# Mutating a nanobody against a Nocardioides fibronectin type III domain-containing protein

The target is a fibronectin type III domain-containing protein from Nocardioides, possibly one domain of it.

Target sequence: MNSLKKAALGAGVTLMAAGGSLFAVPAAHAAPAPVGSVVANRTEPGVCTVRWTYGPTDVFFDLKETDLYTGEVRNAVYAGTVRRAVFTFRNGTHRFRYAVRVSKGGEVSTWKSDICEKA

Starting nanobody, numbered sequentially: QVQLVESGGGLVQPGGSLRLSCVDSRSISRITQANWYRQAPGKERELVAALAPGRMTRYADSVKGRFTISRDNAKNTVYLQMRDLKPEDTAVYYCNLITRESTRPGPWGQGTQVTVSS

All structures and outcomes here are computed, so each verdict reflects a predicted interface rather than a laboratory measurement.

## Arg58 to Lys and Pro105 to Tyr

The binder with Arg58 to Lys and Pro105 to Tyr is predicted to outbind the starting design by a wide margin. In CDR3, proline rests only against target Ala76. Tyrosine also reaches Arg74 and Phe87 and hydrogen-bonds to the target backbone at Asn75, while its main chain pairs with target Val86.

In CDR2, lysine keeps the contact with target Phe60 and the salt bridge to Asp62, adds a hydrogen bond to target Ser103, and avoids arginine's closeness to the positive target Arg101. Either mutation could contribute, and this variant becomes the working design.

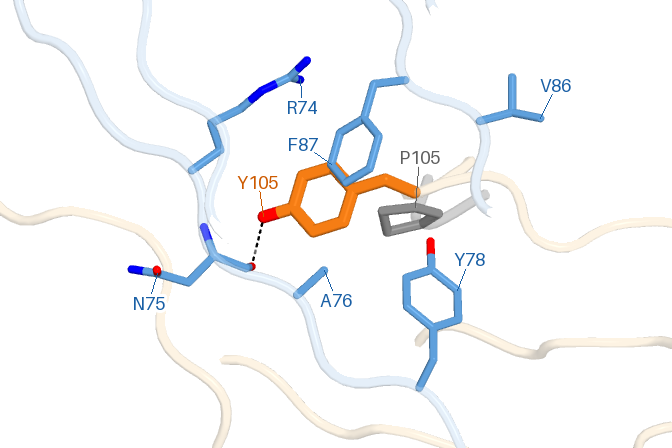
Pro105 to Tyr near target Arg74, Ala76 and Phe87, with the old binder overlaid on the new pose (old side chain gray, new orange, target blue). In every panel, a dashed line is a polar contact in that particular model; some don't hold up in repeat predictions, and the text doesn't count them.

## Thr32 to Val and Ser102 to Asp

Carrying Thr32 to Val and Ser102 to Asp, the binder is expected to attach more firmly. Neither original residue has a steady partner. Val32, in CDR1, only grazes target Ala79 and Val82, and Asp102, in CDR3, makes no lasting contact, so the contacts leave the gain unexplained. Both mutations enter the working design.

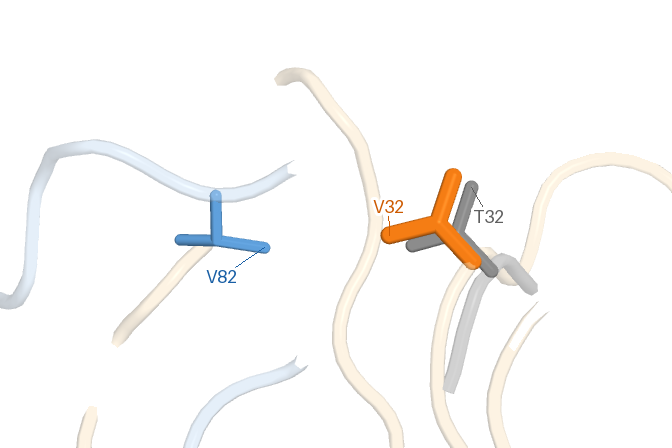
Thr32 to Val beside target Val82.

## Asn35 to Ser, Met56 to Gln, Lys58 to His and Tyr105 to Leu

Set against the working design, this variant's predicted binding is judged far worse. Leu105 loses target Arg74, Asn75, Tyr78 and Phe87, and His58 gives up the salt bridge. Gln56 keeps target Phe60 but loses Asp58 and Val59, while Ser35 drops a faint contact with target Val77. The cost may be shared among these losses, and the variant is discarded.

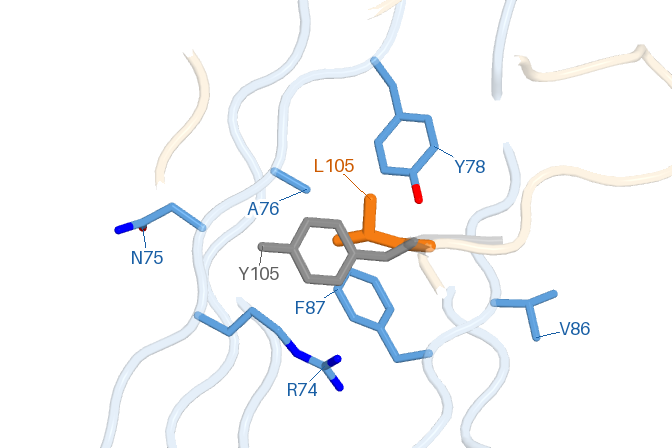
Tyr105 to Leu among target Arg74, Asn75, Ala76 and Phe87.

## Thr57 to Tyr and Arg104 to Phe

By the model's reckoning, Thr57 to Tyr with Arg104 to Phe gives a weaker binder than the working design. Binder position 57 only brushes target Phe60 either way. Phe104 keeps target Val86 and adds Thr88, but the backbone of binder Tyr105 loses its hydrogen bond to target Tyr78, suggesting a shift in CDR3. Neither mutation is kept.

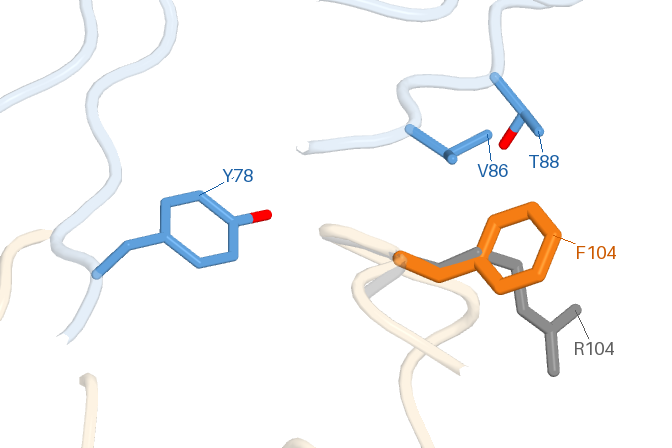
Arg104 to Phe with target Tyr78, Val86 and Thr88.

## Thr57 to Ile and Arg100 to Gly

As far as predicted binding goes, Thr57 to Ile with Arg100 to Gly is detrimental. Ile57 still just skims target Phe60, and Gly100 gives up a light touch on target Arg84. These small changes explain little, although glycine might make CDR3 more flexible. The working design stands.

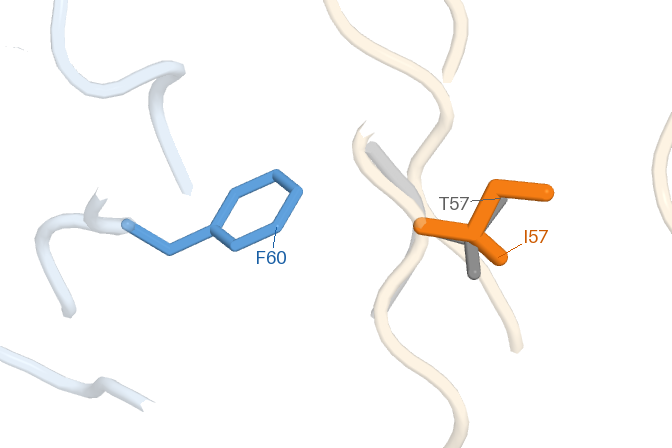
Thr57 to Ile beside target Phe60.

## Gln33 to Ile and Thr103 to Gln

Gln33 to Ile with Thr103 to Gln is predicted to strongly disfavor complex formation. In CDR1, Gln33 hydrogen-bonds to the target backbone at Val77 and Ala79. Isoleucine packs more widely but has no polar side-chain group to make those bonds. Gln103 also loses threonine's bond to the backbone of target Arg84. Extra packing apparently cannot replace these polar contacts, and both mutations are dropped.

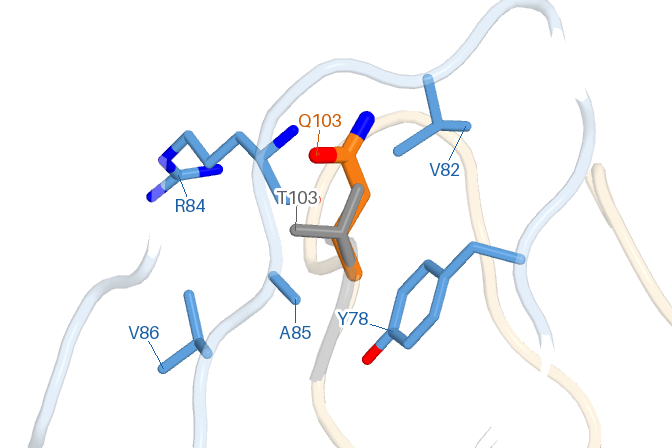
Thr103 to Gln near target Tyr78, Arg84 and Val86.

## Met56 to Arg and Lys58 to Arg

The binder with Met56 to Arg and Lys58 to Arg roughly matches the working design in predicted binding. Arg56 trades methionine's packing for a hydrogen bond to the backbone of target Thr57. Arg58 keeps the salt bridge, losing target Ser103 but reaching Val77. The exchanges may cancel out, and the working design stays as it is.

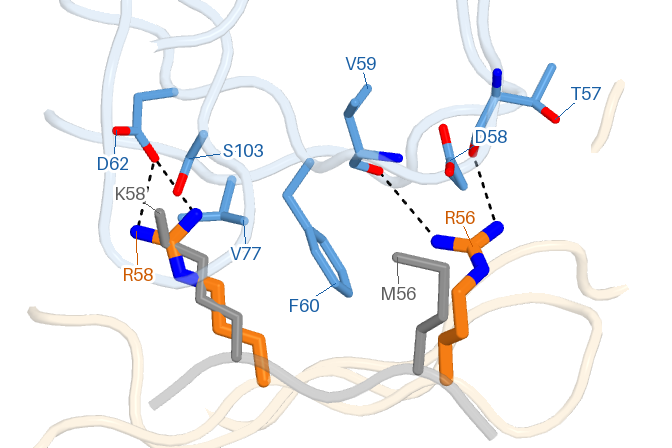
Met56 to Arg and Lys58 to Arg with target Thr57, Phe60 and Asp62.

## Gln33 to Phe, Lys58 to Met, Ile98 to Arg and Tyr105 to His

Carrying these four mutations, the binder is expected to attach far less firmly. Phe33 lacks glutamine's hydrogen bonds, Met58 cannot form a salt bridge, and His105 has no steady partner. Arg98 leaves target Tyr78, where isoleucine packs, and lies near the like-charged target Arg101. The binder docks differently, so individual effects cannot be separated. None is kept.

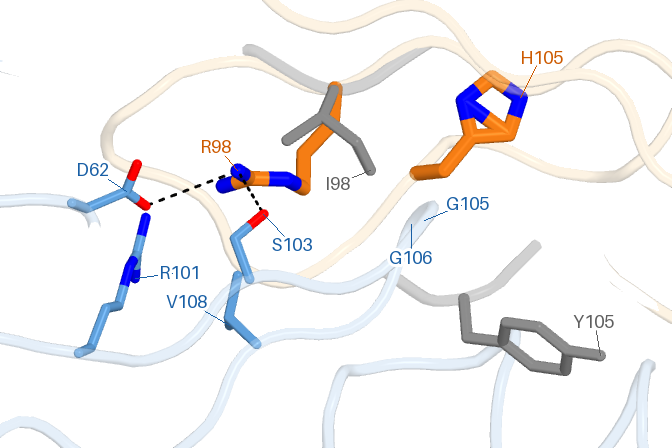
Tyr105 to His and Ile98 to Arg with target Asp62, Arg101 and Ser103, the old binder overlaid on the new pose.

## Thr57 to Phe and Arg104 to Ile

Compared with the working design, the variant with Thr57 to Phe and Arg104 to Ile has worse computed binding. Phe57 hardly meets target Phe60, and Ile104 lies against target Val86 as arginine does. Binder Tyr105 again loses its backbone bond to target Tyr78, and the added hydrophobic surface finds no new partner. The variant is set aside.

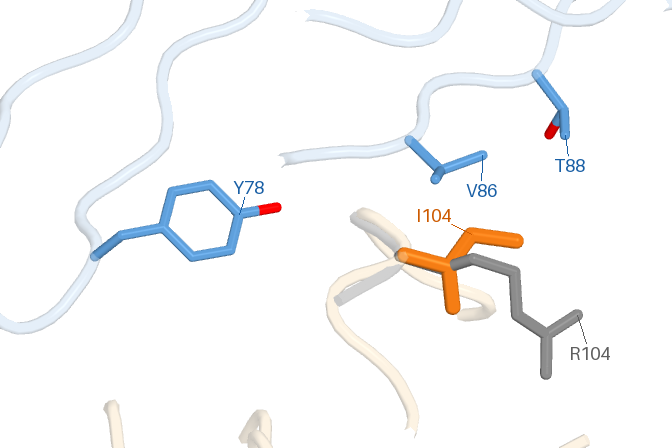
Arg104 to Ile with target Tyr78, Val86 and Thr88.

## Met56 to Leu and Arg104 to Trp

The model rates the variant with Met56 to Leu and Arg104 to Trp a weaker binder than the working design. Leucine preserves methionine's packing on target Asp58, Val59 and Phe60. Tryptophan adds target Val47 and Thr88, but the bond from binder Tyr105 to target Tyr78 disappears once more. That recurring loss casts suspicion on position 104, though no variant isolates it. The pair is dropped.

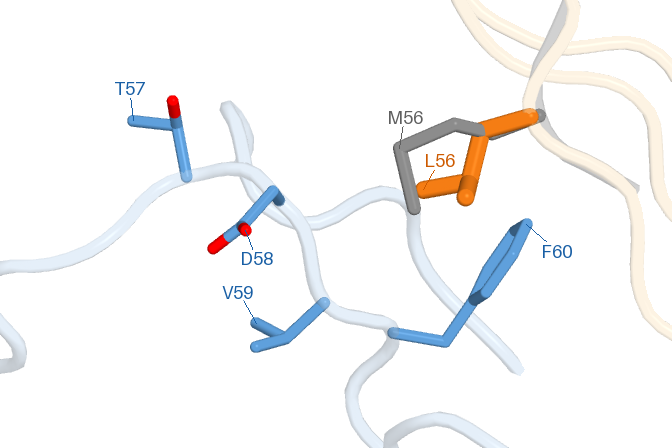
Met56 to Leu beside target Asp58, Val59 and Phe60.

## Met56 to Arg, Lys58 to Arg, Asp102 to Ser and Tyr105 to Pro

For predicted binding, this combination is highly detrimental. The two arginines were about neutral together, which points toward the CDR3 mutations. Ser102 has no steady contact, while Pro105 retains only target Phe87, and binder Thr103 loses its backbone pairing with target Val86. Proline's constrained ring and missing amide hydrogen plausibly suit this stretch poorly. The working design is unchanged.

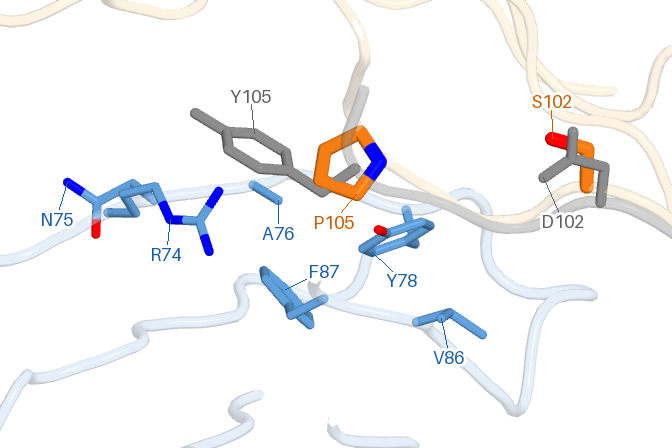
Tyr105 to Pro and Asp102 to Ser with target Ala76, Val86 and Phe87.

## Thr103 to Ala and Tyr105 to Gly

In the model, Thr103 to Ala with Tyr105 to Gly strongly disfavors complex formation. Ala103 loses threonine's hydrogen bonds to target Tyr78, Arg84 and Val86, and Gly105 holds nothing steadily. Even main-chain bonds vanish, suggesting that the original side chains help position the loop. Neither mutation is retained.

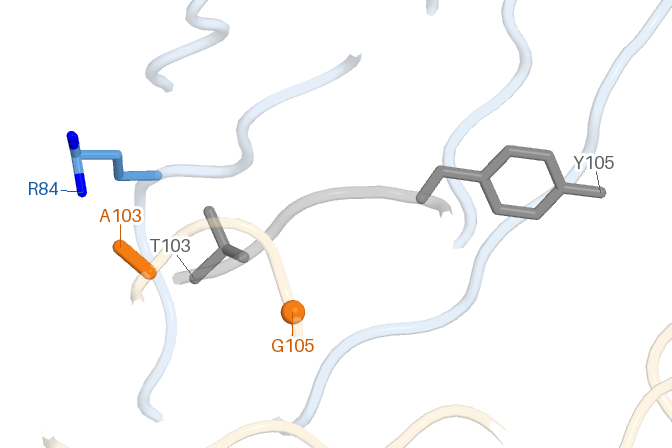
Tyr105 to Gly and Thr103 to Ala with target Arg84, the old binder overlaid on the new pose.

## Arg104 to Ile and Tyr105 to His

The binder with Arg104 to Ile and Tyr105 to His is predicted to fall far short of the working design. Ile104 keeps target Val86. Histidine holds target Ala76, Val86 and Phe87 but loses Arg74, Asn75 and Tyr78. The earlier Ile104 variant suffers less, so the smaller, more polar ring probably adds to the cost. Both mutations are discarded.

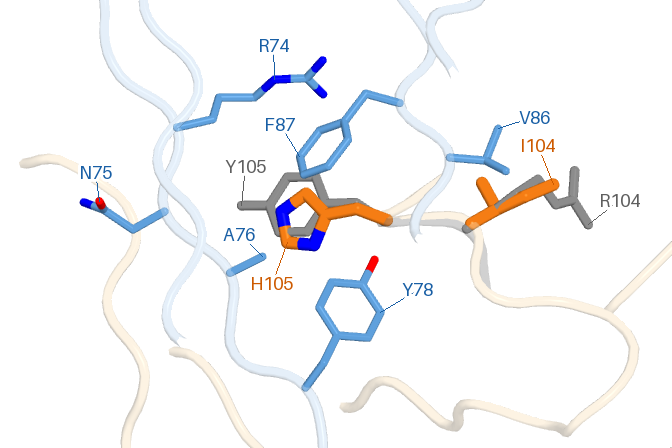
Tyr105 to His and Arg104 to Ile near target Arg74, Val86 and Phe87.

## Ile98 to Val and Tyr105 to Pro

Carrying Ile98 to Val and Tyr105 to Pro, the binder is expected to hold on much less firmly. Valine still meets target Tyr78. Proline again keeps only target Phe87, and the backbone pairing of binder Thr103 with target Val86 breaks, making proline the likelier cause. The working design stands.

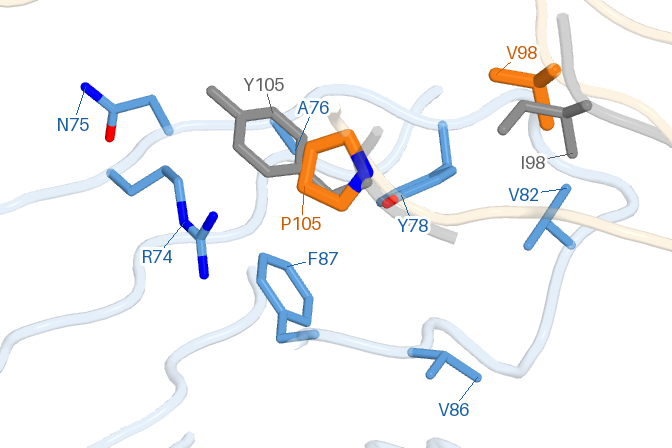
Tyr105 to Pro and Ile98 to Val with target Tyr78, Val86 and Phe87.

## Ala34 to Ser, Pro53 to Ser, Arg55 to Gly and Met56 to Leu

Set against the working design, this variant's predicted binding is judged better. Leu56 covers target Asp58, Val59 and Phe60 just as methionine does. Binder Ser34, Ser53 and Gly55 make no steady contacts, and proline's light touch on target Ala79 and Thr81 is gone. CDR2 may settle more comfortably, but the contacts do not explain the gain. All four mutations join the working design.

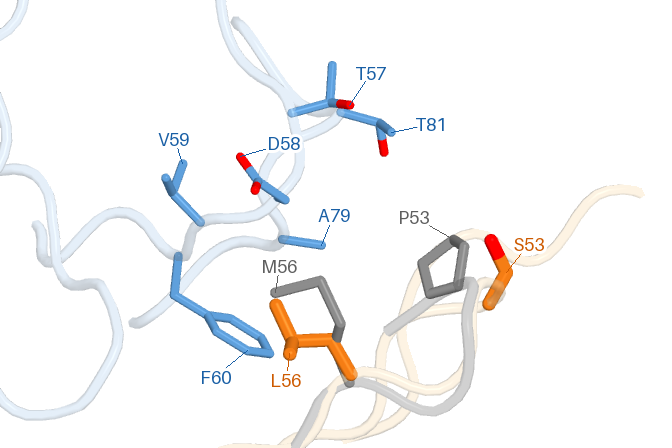
Met56 to Leu and Pro53 to Ser with target Asp58, Phe60, Ala79 and Thr81.

## Arg100 to Asp and Tyr105 to Ile

As far as modelled binding goes, Arg100 to Asp with Tyr105 to Ile is detrimental. Asp100 loses the backbone hydrogen bond that Arg100 now makes to target Arg84, and forms no salt bridge despite the opposite charges. Ile105 rests on target Ala76 and Tyr78 without tyrosine's hydrogen bonds, suggesting that hydrophobicity alone is insufficient here. Neither is kept.

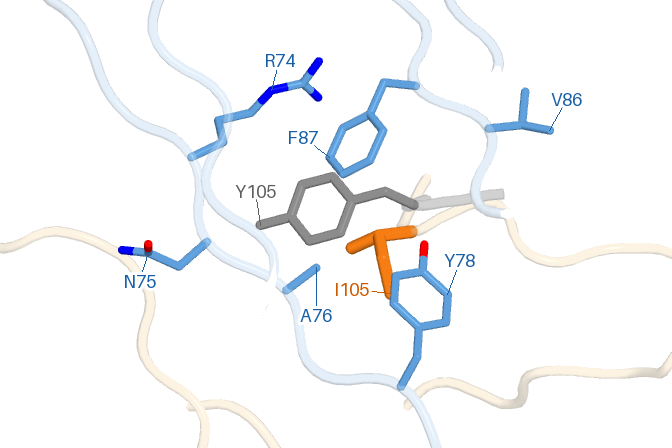
Tyr105 to Ile among target Arg74, Ala76, Tyr78 and Phe87.

## Leu56 to Asn, Thr57 to Lys, Ile98 to Leu and Tyr105 to Phe

These four mutations are predicted to leave complex formation about unaffected. Phe105 lacks the hydrogen bonds to target Asn75 and Tyr78 but retains all of tyrosine's packing and the backbone pairing with target Val86. The ring therefore seems to matter more than the hydroxyl. Leu98 still meets target Tyr78, while Asn56 keeps only target Phe60, which Lys57 merely grazes. The working design is retained.

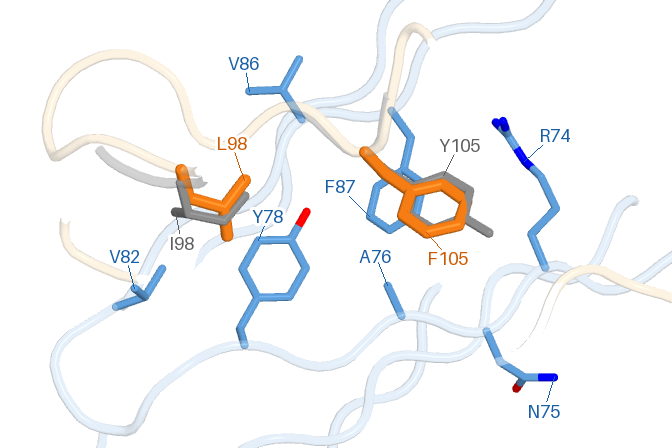
Tyr105 to Phe and Ile98 to Leu near target Arg74, Tyr78 and Phe87.

## Val32 to Thr, Lys58 to Arg, Asp102 to Ser and Tyr105 to Pro

The binder with these four reversions is predicted to underperform the working design severely. Pro105 only skims target Ala76 and Tyr78, binder Thr103 loses its main-chain pairing with target Val86, and framework Tyr37 lets go of target Ala76 and Val77. Arg58 loses target Ser103, while contacts at binder positions 32 and 102 change little. The reversions are rejected.

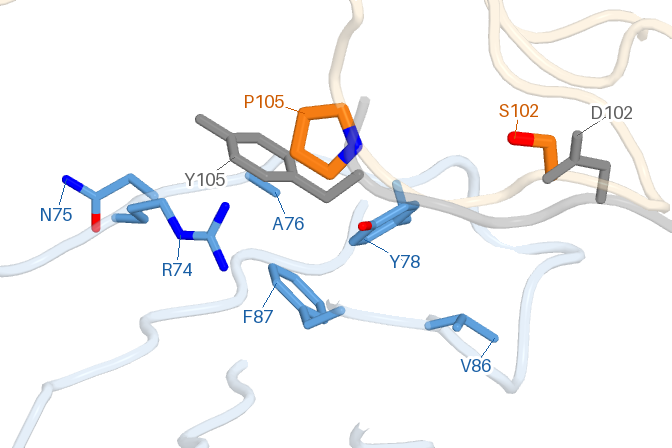
Tyr105 to Pro and Asp102 to Ser with target Ala76, Tyr78 and Val86.

## Leu56 to Val and Asp102 to Glu

Carrying Leu56 to Val and Asp102 to Glu, the binder is expected to attach less firmly. The shorter valine reaches target Phe60 but not Asp58 or Val59, and Glu102, like aspartate, has no steady partner. Asn56 loses the same contacts in a neutral variant, so reduced packing is at most a partial explanation. Neither mutation is adopted.

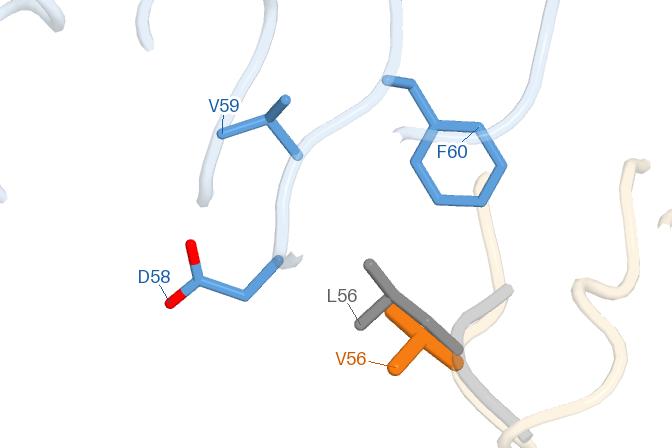
Leu56 to Val beside target Asp58, Val59 and Phe60.

## What this target wants from a binder

The best design overall combines Thr32 to Val, Ala34 to Ser, Pro53 to Ser, Arg55 to Gly, Met56 to Leu, Arg58 to Lys, Ser102 to Asp and Pro105 to Tyr. It is predicted to bind far better than the starting nanobody, with a confidently modelled interface.

Final sequence: QVQLVESGGGLVQPGGSLRLSCVDSRSISRIVQSNWYRQAPGKERELVAALASGGLTKYADSVKGRFTISRDNAKNTVYLQMRDLKPEDTAVYYCNLITREDTRYGPWGQGTQVTVSS

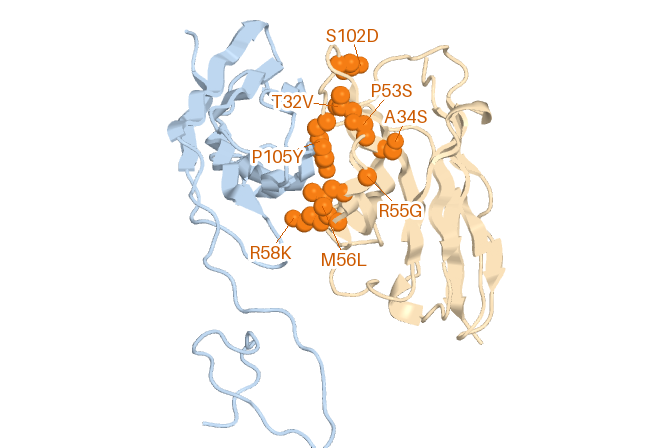
The final complex, with the target pale blue, the binder pale orange and side chains that differ from the start as orange spheres.

The predictions favor a binder that hydrogen-bonds to the backbone of the target's strands and packs against the side chains nearby. At binder position 105 they favor tyrosine, with phenylalanine apparently tolerated, spanning target Arg74, Asn75, Ala76 and Phe87. They also favor keeping binder Gln33 and Thr103, whose polar side chains reach the target backbone.

Around target Phe60, the preferred designs place leucine or methionine at binder position 56 and a positive residue at 58, lysine in the best design, to pair with target Asp62. An aliphatic residue at binder position 98 covers target Tyr78, while framework Tyr37, Glu44 and Leu47 line the target strand from Asn75 to Val77.

The predictions disfavor variants with proline, glycine, histidine or an aliphatic residue at binder position 105, hydrophobic replacements for Gln33 or Arg104, or the loss of Arg100. Because every variant changes several residues, these preferences remain inferences from combined mutations.